# An antibody Fv on the strand face of a putative Se/S carrier-like domain

The target is the putative Se/S carrier protein-like domain-containing protein from Acidaminobacter. The binder covers one face of it, centered on the strand from E72 to T78 and bordered by loop residues such as R37, K38 and N79. This surface mixes charge (E52, D63, E72 and E80 against K38, R67 and R75) with greasy or aromatic patches (I39, Y66, F73, L74, L76, W77).

The binder is an antibody Fv, with a heavy chain (HC) and a light chain (LC), each numbered sequentially from its first residue. In the starting design, CDR-H3 ran beside the target strand and shared backbone H-bonds with Q71, F73 and R75, while CDR-L3 did the same with L76 and T78. Every structure, contact and outcome here was computed by a structure prediction model, and none has been tested in the laboratory.

Target sequence: MADTYLIATFHTHAGALKFERKLKAVDESCKLMPVPRKISSSCGVCARFSFEDYQDLVFEDLDAVYRVNGQEFLRLWTNEVD

Starting design, the first current lead: VH: QVQLQESGPGLVKPSETLSLTCTVSGGSVSSSYYYWGWIRQPPGKGLEWIGSIDYSGYASYNPSLKSRVTISVDTSKNQFSLKMNSMTAADTAVYYCARIEIPVISLFGPSTPGMKLYWGQGTLVTVSS VL: QSALTQPPSVSGAPGQRVAISCTGSSANFARGNYVHWYQQLPRTAPKLLIYGNDKRASGVPDRFSGSQSGTSASLVITGLQPEDEADYFCQSSTRNLRDLVFGTGTKVTVL

Here is the predicted structure of the unmutated complex.
């Protein structure tokens, strides 16, 4: 069984910081990191995390959520683009 | 080539629980690249997604049905199942199992569009006293 | 989440062109949320016809084509044949991609 994790992308850097705070509010954490190649994002920072109930934390600046398995990104959630 | 076959009773009494099983051959319910889902279609009407389950046993459900639906996976038998409580005449429908492809973005290869379905044959479930 | 809206029926004579619209919310057409089309012959399971907005499934004739723009998708059948008489459904997802959304369905009649 390979270890997997989630990443969240954001429309702005402020969104990444807000997501980090939302996770802390439910005793979770994330690691902010550069957005991987081939992932389209207007913000260059994403959040690596493992909280599966992230749909309770969605907000306007959240862009997409992926499950990462090695060199593949499984798209789980997407926001509408204005 | 993957094949999906629904099995279970064709007749269910009102208020009782429906149990259906989908047997997968030519593929694996343990694959992390697919969801395994249930869809229904009342006679002469449209399609309604019931829910799906992934390889790890994490299920997601249509909010309108969530309170009475359970989907499970049995990797040793290469099967996944639907239980639906409190059946009524409105639940009479053809029930389909389906394989649902997860969208993949790969660093080395092309992305896949995902969320397209491969359907079982369907099984009619009638709710009647 | 409401179903995607399709016309209840369309019709055409053999050889003609018909088009089926599929409309929904911006979420149903957001980045990475693709539209697929299924053909359902009477008393049979739906069969994949078009996937990823515009790609034909294996064995599907090139008289079937799909497109997507804005909050609308379209399935076009040119050179309509008697065997094309069937129900057609579009399908996408919500923002949570595993939550499937089907279109209301369109009956195509060949006159």
């Amino acid at each position: 069984m390979a270890d997997t994790y989630l990443i969240a992308t954001f429309h702005t850097h402020a969104g990444a910081l807000k997501f980090e705070r939302k996770l802390k509010a439910v005793d979770e954490s994330c690691k902010l990191m550069p957005v991987p190649r081939k992932i389209s994002s207007s913000c260059g920072v994403c959040a690596r995390f493992s909280f599966e109930d992230y749909q309770d934390l969605v907000f306007e600046d959240l862009d997409a959520v992926y499950r990462v398995n090695g060199q593949e990104f499984l798209r789980l959630w997407t926001n509408e683009v204005d | 080539q993957v094949q999906l076959q629904e099995s279970g009773p064709g007749l269910v009494k009102p208020s009782e629980t429906l149990s259906l099983t989908c047997t997968v051959s030519g593929g694996s319910v343990s694959s992390s690249y697919y969801y395994w889902g249930w869809i229904r279609q009342p006679p002469g009407k449209g399609l309604e997604w019931i829910g799906s389950i992934d390889y790890s046993g994490y299920a997601s459900y249509n909010p309108s049905l969530k309170s009475r639906v359970t989907i499970s996976v049995d990797t040793s038998k290469n099967q996944f199942s639907l239980k639906m409580n409190s059946m009524t005449a409105a639940d009479t429908a053809v029930y389909y199992c389906a394989r649902i492809e997860i969208p993949v973005i790969s660093l080395f290869g092309p992305s896949t569009p995902g969320m397209k379905l491969y359907w079982g044959q369907g099984t009619l479930v009638t709710v009647s006293s | 989440q409401s179903a995607l809206t399709q016309p209840p029926s369309v019709s055409g004579a053999p050889g003609q062109r018909v088009a089926i619209s599929c409309t929904g919310s911006s979420a149903n057409f957001a980045r990475g949320n693709y539209v697929h089309w299924y053909q359902q012959l009477p008393r049979t399971a739906p069969k994949l016809l078009i996937y990823g907005n515009d790609k034909r499934a294996s064995g599907v004739p090139d008289r079937f084509s799909g497109s997507q723009s804005g909050t609308s998708a379209s399935l076009v059948i040119t050179g309509l044949q008697p065997e094309d008489e069937a129900d057609y459904f579009c399908q996408s997802s919500t923002r949570n991609l595993r939550d499937l959304v089907f279109g209301t369905g369109t009956k195509v009649t060949v006159l």

1. The first candidate combined HC L107I, LC R31A and LC L97I. In CDR-H3, L107 packed on target R37, K38, Q71 and F73. In CDR-L1, R31 formed a salt bridge with D63, and in CDR-L3, L97 packed on R75, L76 and T78. The modelled interaction got weaker, so the current lead stayed. I107 kept only Q71 and F73 as packing partners, I97 kept only T78, and A31 merely grazed E80. Alanine carries no charge to pair with D63, which probably contributed.

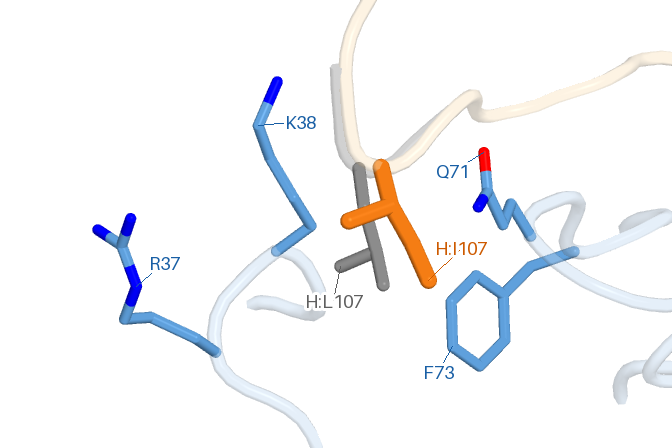
Close-up of HC L107I, with the old side chain in gray, the new one in orange and target residues R37, K38, Q71 and F73 in blue. The close-ups each come from a single predicted structure, whose polar contacts are dashed; the description keeps to bonds found in a majority of the models.

2. Next came HC Y55G, LC G32Y and LC R95Y. Y55, in CDR-H2, only brushed target T4, and G32, in CDR-L1, only brushed R75. R95, in CDR-L3, packed on W77 and T78, shared a backbone H-bond with T78 and H-bonded to N79. This candidate also scored as a weaker binder in the model and was dropped. Y32 now packed on R75, but G55 touched nothing steadily and Y95 packed only on E80. The contacts lost at position 95 were probably part of the cost.

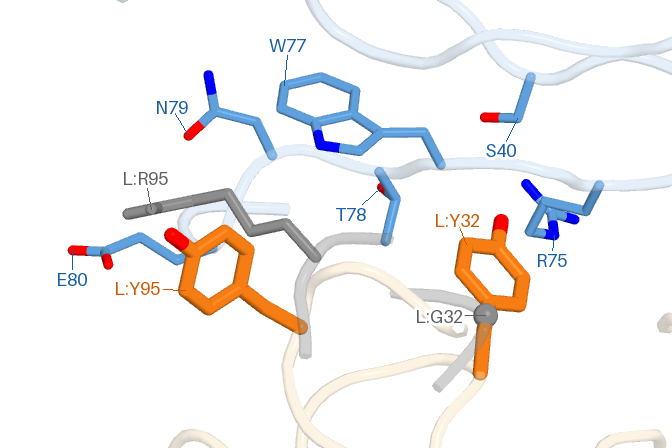
Close-up of LC R95Y and LC G32Y, with target residues S40, R75, W77, T78, N79 and E80.

3. The third candidate carried HC V104Y, HC F108L and LC R31T. V104 and F108, both in CDR-H3, packed on target E72 and L74 and on Q71, respectively; R31 still held its salt bridge with D63. Here the predicted interaction became far weaker, and the current lead was kept. Y104 and L108 packed on the same residues as before, whereas T31 only grazed R75. Loss of the charge pair with D63 is a plausible cause, though the bulkier Y104 cannot be excluded.

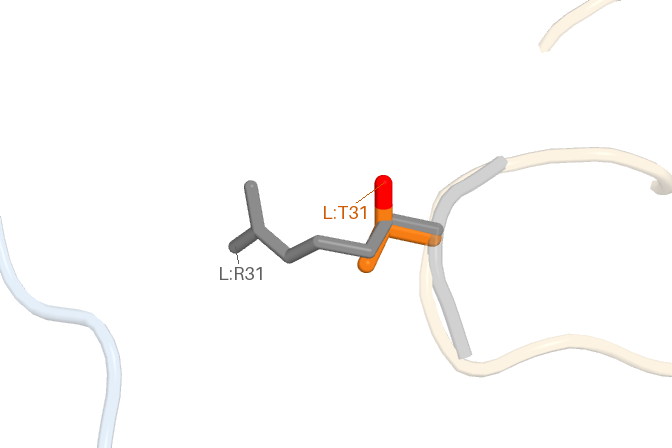
Close-up of LC R31T, with the old binder laid onto the new pose and no target residue close enough to be drawn.

4. Two replacements to asparagine followed, HC F108N and LC R95N. F108 packed on target Q71, and R95 made the W77, T78 and N79 contacts already described. The modelled interaction got stronger, and this candidate became the current lead. N108 H-bonded to Q71. N95 kept its packing on W77 and its backbone pairing with T78, and its side chain added an H-bond to the T78 backbone. Small polar side chains appear to suit both spots, although the two were not separated.

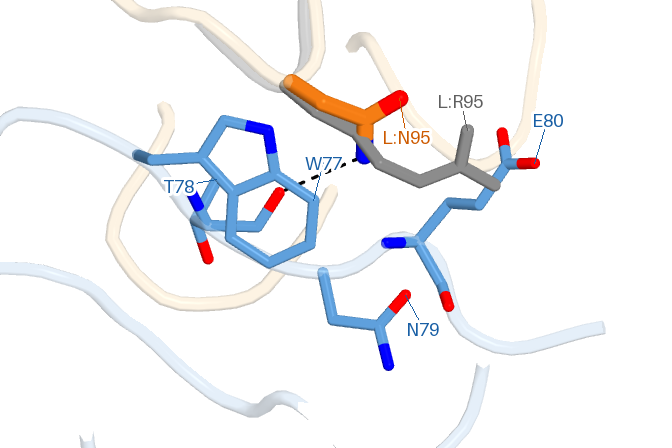
Close-up of LC R95N, with target residues W77, T78, N79 and E80.

5. Glycine was then placed at two positions, HC S106G and LC N96G. S106, in CDR-H3, reached target K38 through its backbone; N96, in CDR-L3, packed on and H-bonded to Q55. The prediction was for weaker binding, and the lead did not change. G106 kept the backbone H-bond to K38. G96 gained backbone H-bonds to T78 and E80 but lost Q55, probably because glycine has no side chain to reach it.

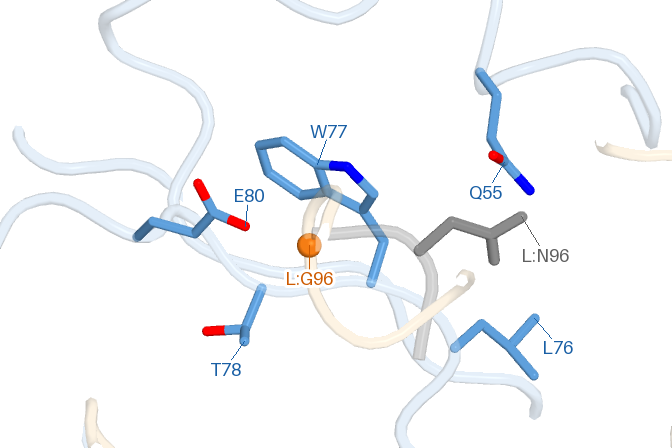
Close-up of LC N96G, with target residues Q55, L76, W77, T78 and E80.

6. HC Y33D and HC Y58R were tried together. In CDR-H1, Y33 packed on target E72 and H-bonded to it; in CDR-H2, Y58 only skimmed E52 and D53. Again the modelled interaction weakened, and the current lead stayed. R58 gained a salt bridge with E52, though it also sat near R67, while D33 faced E72 with like charge. That repulsion may have outweighed the new salt bridge.

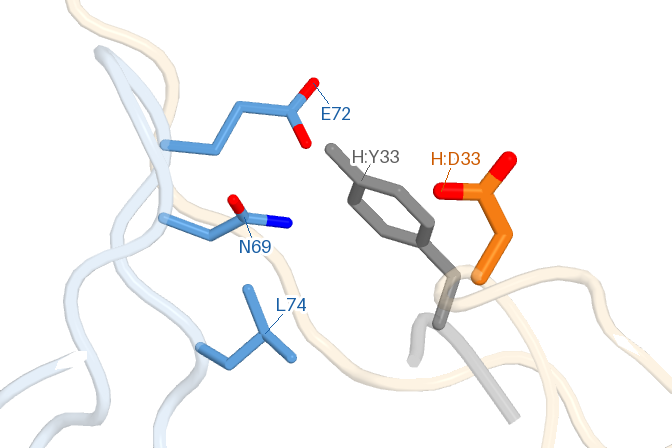
Close-up of HC Y33D, with target residues N69, E72 and L74.

7. This candidate joined HC Y33W, HC P103Q and LC S26L. Y33 made the E72 contacts just described, P103 in CDR-H3 packed on target R75 and paired with its backbone, and S26 in CDR-L1 lightly touched E80. Predicted strength was about the same, so the lead was retained. W33 still packed on E72 but without the H-bond, and Q103 and L26 kept the contacts of their predecessors. An aromatic ring at position 33 may be enough to hold most of that contact.

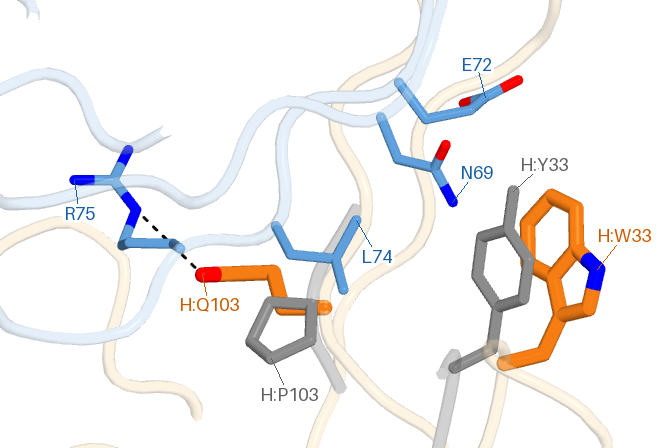
Close-up of HC P103Q and HC Y33W, with target residues N69, E72, L74 and R75.

8. HC Y33L, HC L107F and LC L97Y altered three contact residues at once: Y33 on target E72, L107 on R37, K38, Q71 and F73, and L97 on R75, L76 and T78. The modelled interaction was again roughly unchanged, and the lead stood. The binder, however, had settled in a different pose, with F107 on H13, L32 and V45, Y97 on P34, and L33 without a steady contact. The result therefore says little about these positions in the original pose.

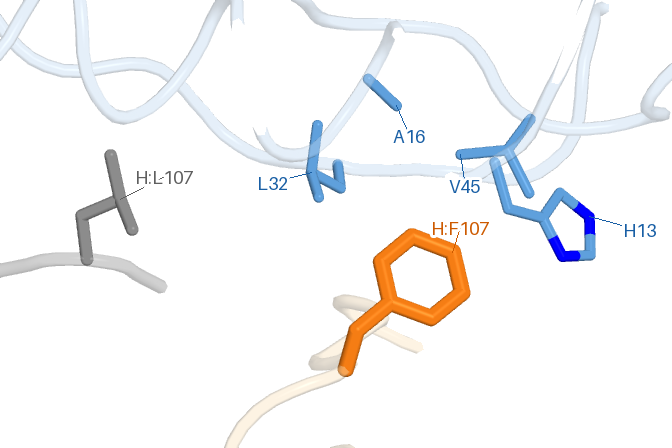
Close-up of HC L107F, with the old binder laid onto the new pose and target residues H13, A16, L32 and V45.

9. HC P103D and LC L97P came next. P103 packed on target R75 and paired with its backbone; L97 packed on R75, L76 and T78 and paired with the backbone of L76. No real change in predicted strength resulted, and the lead was kept. D103 preserved both R75 contacts and added a salt bridge, while P97 only grazed R75 and T78. The gain in charge pairing may have offset the lost packing.

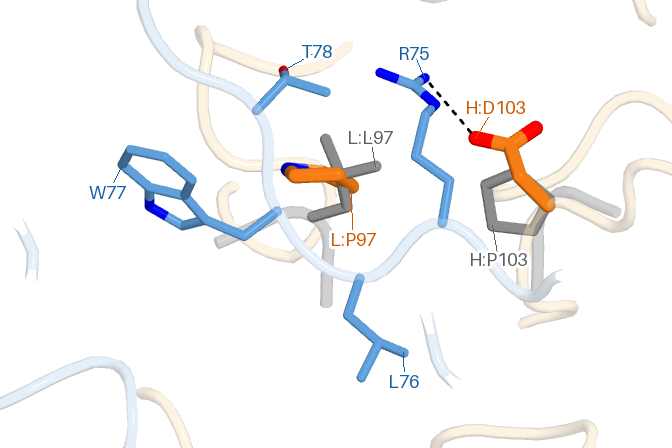
Close-up of LC L97P and HC P103D, with target residues R75, L76, W77 and T78.

10. HC P103D appeared again, now with HC L107G and LC N95S. The old residues were P103 on target R75, L107 on R37, K38, Q71 and F73, and N95 on W77 and T78. The modelled interaction held level, which left the lead in place. D103 again formed its salt bridge, and S95 reproduced every N95 contact. G107 merely brushed K38 and Q71, as expected without a side chain, and the neighboring N108 lost its H-bond to Q71.

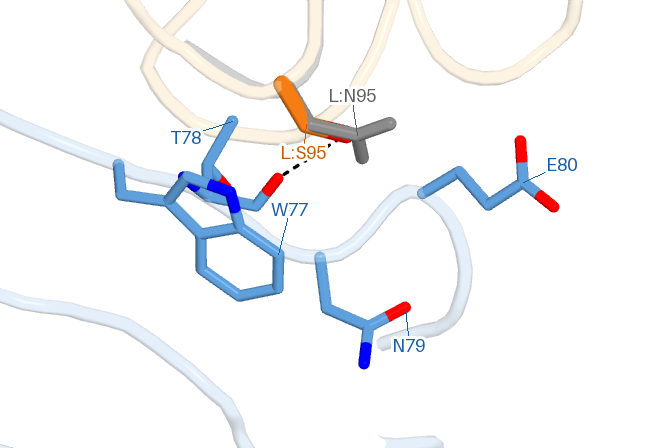
Close-up of LC N95S, with target residues W77, T78, N79 and E80.

11. The replacements here were HC Y35F, HC P103H and LC L97F. Y35, in CDR-H1, barely met target L76; P103 and L97 held their usual places on R75 and on R75, L76 and T78. The modelled interaction got stronger, and this candidate took over as the current lead. H103 kept both R75 contacts, F35 grazed R75 and L76, and F97 packed on R75 and T78. HC Y55 also gained H-bonds to E52 and R67. The larger aromatic surface of F97 may have helped, but no single replacement was isolated.

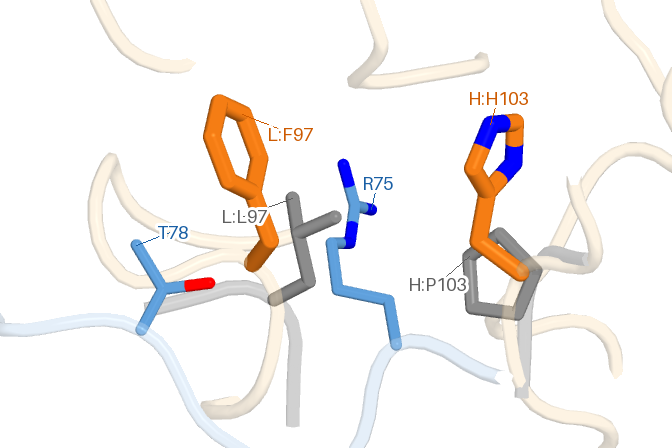
Close-up of LC L97F and HC P103H, with the old binder laid onto the new pose and target residues R75 and T78.

12. HC V104A, LC F97I and LC R98K were then introduced. V104 packed on target E72, F97 on R75 and T78, and R98, in CDR-L3, only brushed Q55 and L76. Predicted binding became much weaker, and the lead remained. A104 just grazed F73 and L74, and K98 touched nothing steadily. I97 actually made more contacts than F97, so its contacts do not explain the drop. The smaller A104 side chain, with its lost packing, is one possible reason.

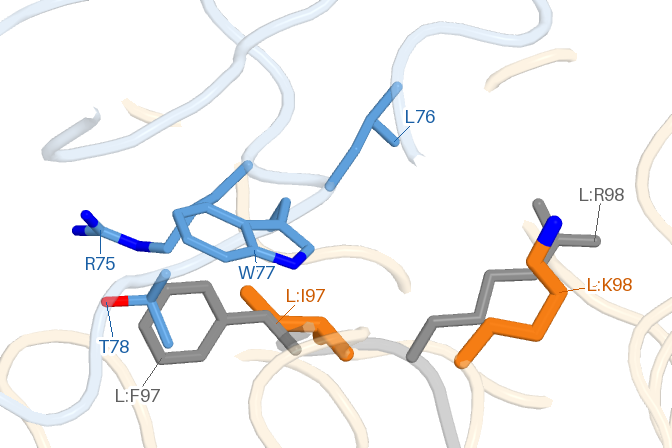
Close-up of LC F97I and LC R98K, with the old binder laid onto the new pose and target residues R75, L76, W77 and T78.

13. HC Y55F, HC S56R and LC T94I formed the next candidate. Y55, in CDR-H2, H-bonded to target E52 and R67 and packed on L76; its neighbor S56 and T94, in CDR-L3, had no steady contact. The model rated this interaction stronger, and the candidate became the current lead. F55 packed on R67, R56 lay near R67 with like charge, and I94 still touched nothing. LC N96 gained packing on W77 and a side-chain H-bond to the T78 backbone. The direct contacts do not readily explain the improvement.

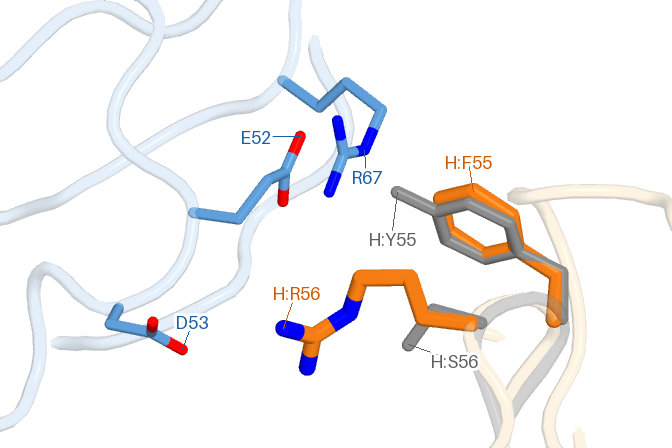
Close-up of HC Y55F and HC S56R, with the old binder laid onto the new pose and target residues E52, D53 and R67.

14. HC H103D, LC F97P and LC R98L were combined. H103 packed on target R75 and paired with its backbone, F97 now covered R75, L76, W77 and T78, and R98 barely touched Q55. The modelled interaction got weaker, and the lead was unchanged. D103 added a salt bridge to R75, but P97 and L98 had no steady contact. Losing the aromatic packing of F97 probably cost more than the salt bridge returned.

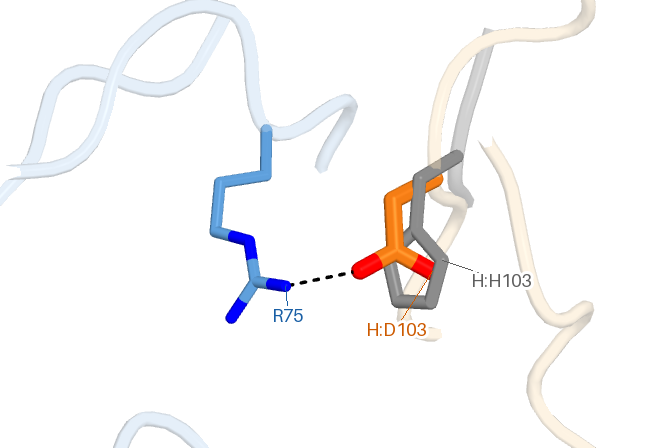
Close-up of HC H103D, with target residue R75.

15. The last candidate repeated HC H103D and LC F97P and added HC F55Y. F55 packed on target R67, while H103 and F97 made the contacts just listed. The prediction was once more of a weaker interaction, and the lead stayed. Y55 H-bonded to R67 and D103 formed its salt bridge, yet P97 again lost the strand. As before, the missing F97 packing is the likeliest explanation.

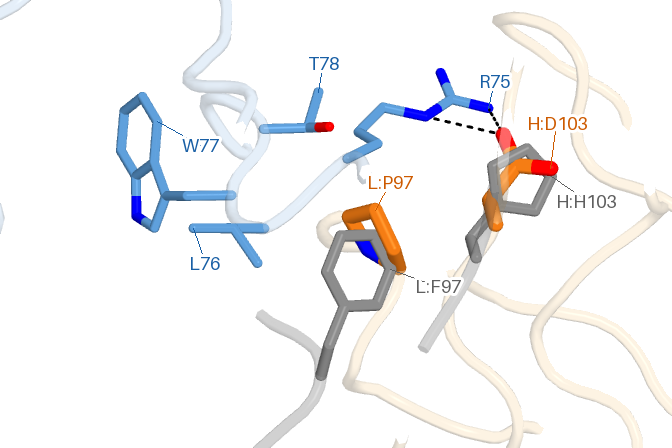
Close-up of HC H103D and LC F97P, with target residues R75, L76, W77 and T78.

The overall best was candidate 13, whose modelled interaction was far stronger than that of the starting design.

Final design: VH: QVQLQESGPGLVKPSETLSLTCTVSGGSVSSSYYFWGWIRQPPGKGLEWIGSIDFRGYASYNPSLKSRVTISVDTSKNQFSLKMNSMTAADTAVYYCARIEIHVISLNGPSTPGMKLYWGQGTLVTVSS VL: QSALTQPPSVSGAPGQRVAISCTGSSANFARGNYVHWYQQLPRTAPKLLIYGNDKRASGVPDRFSGSQSGTSASLVITGLQPEDEADYFCQSSINNFRDLVFGTGTKVTVL

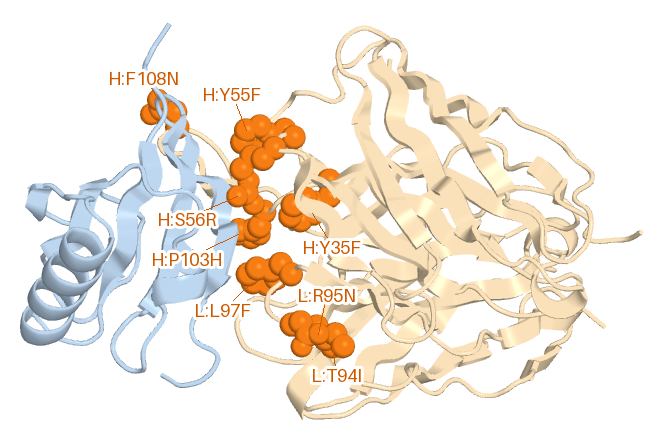
The whole final complex, with the target in pale blue, the binder in pale orange and the side chains that differ from the start as orange spheres.

What this target wants from a binder, as far as the predictions show, is a CDR-H3 that pairs with the strand and a CDR-L3 that covers its far end. At LC 97 they favored a broad aromatic: F arrived with a gain, and both candidates that replaced it with P lost strength. At LC 31 they favored R, able to pair with target D63, since A and T appeared only in weaker candidates. HC 33 suited an aromatic, Y or W, beside E72; an acid there is best avoided.

HC 104 seemed to want a mid-sized V, as Y and A both accompanied large losses, though never alone. Small polar residues fitted HC 108 and LC 95, and N at LC 96 was preferable to G. HC 103 was tolerant because its backbone pairing with R75 survived replacement; the extra salt bridge from D never brought a gain. F and R at HC 55 and 56 came with an improvement that remains unexplained. Most replacements were tested in combination, so these preferences are leads to test singly.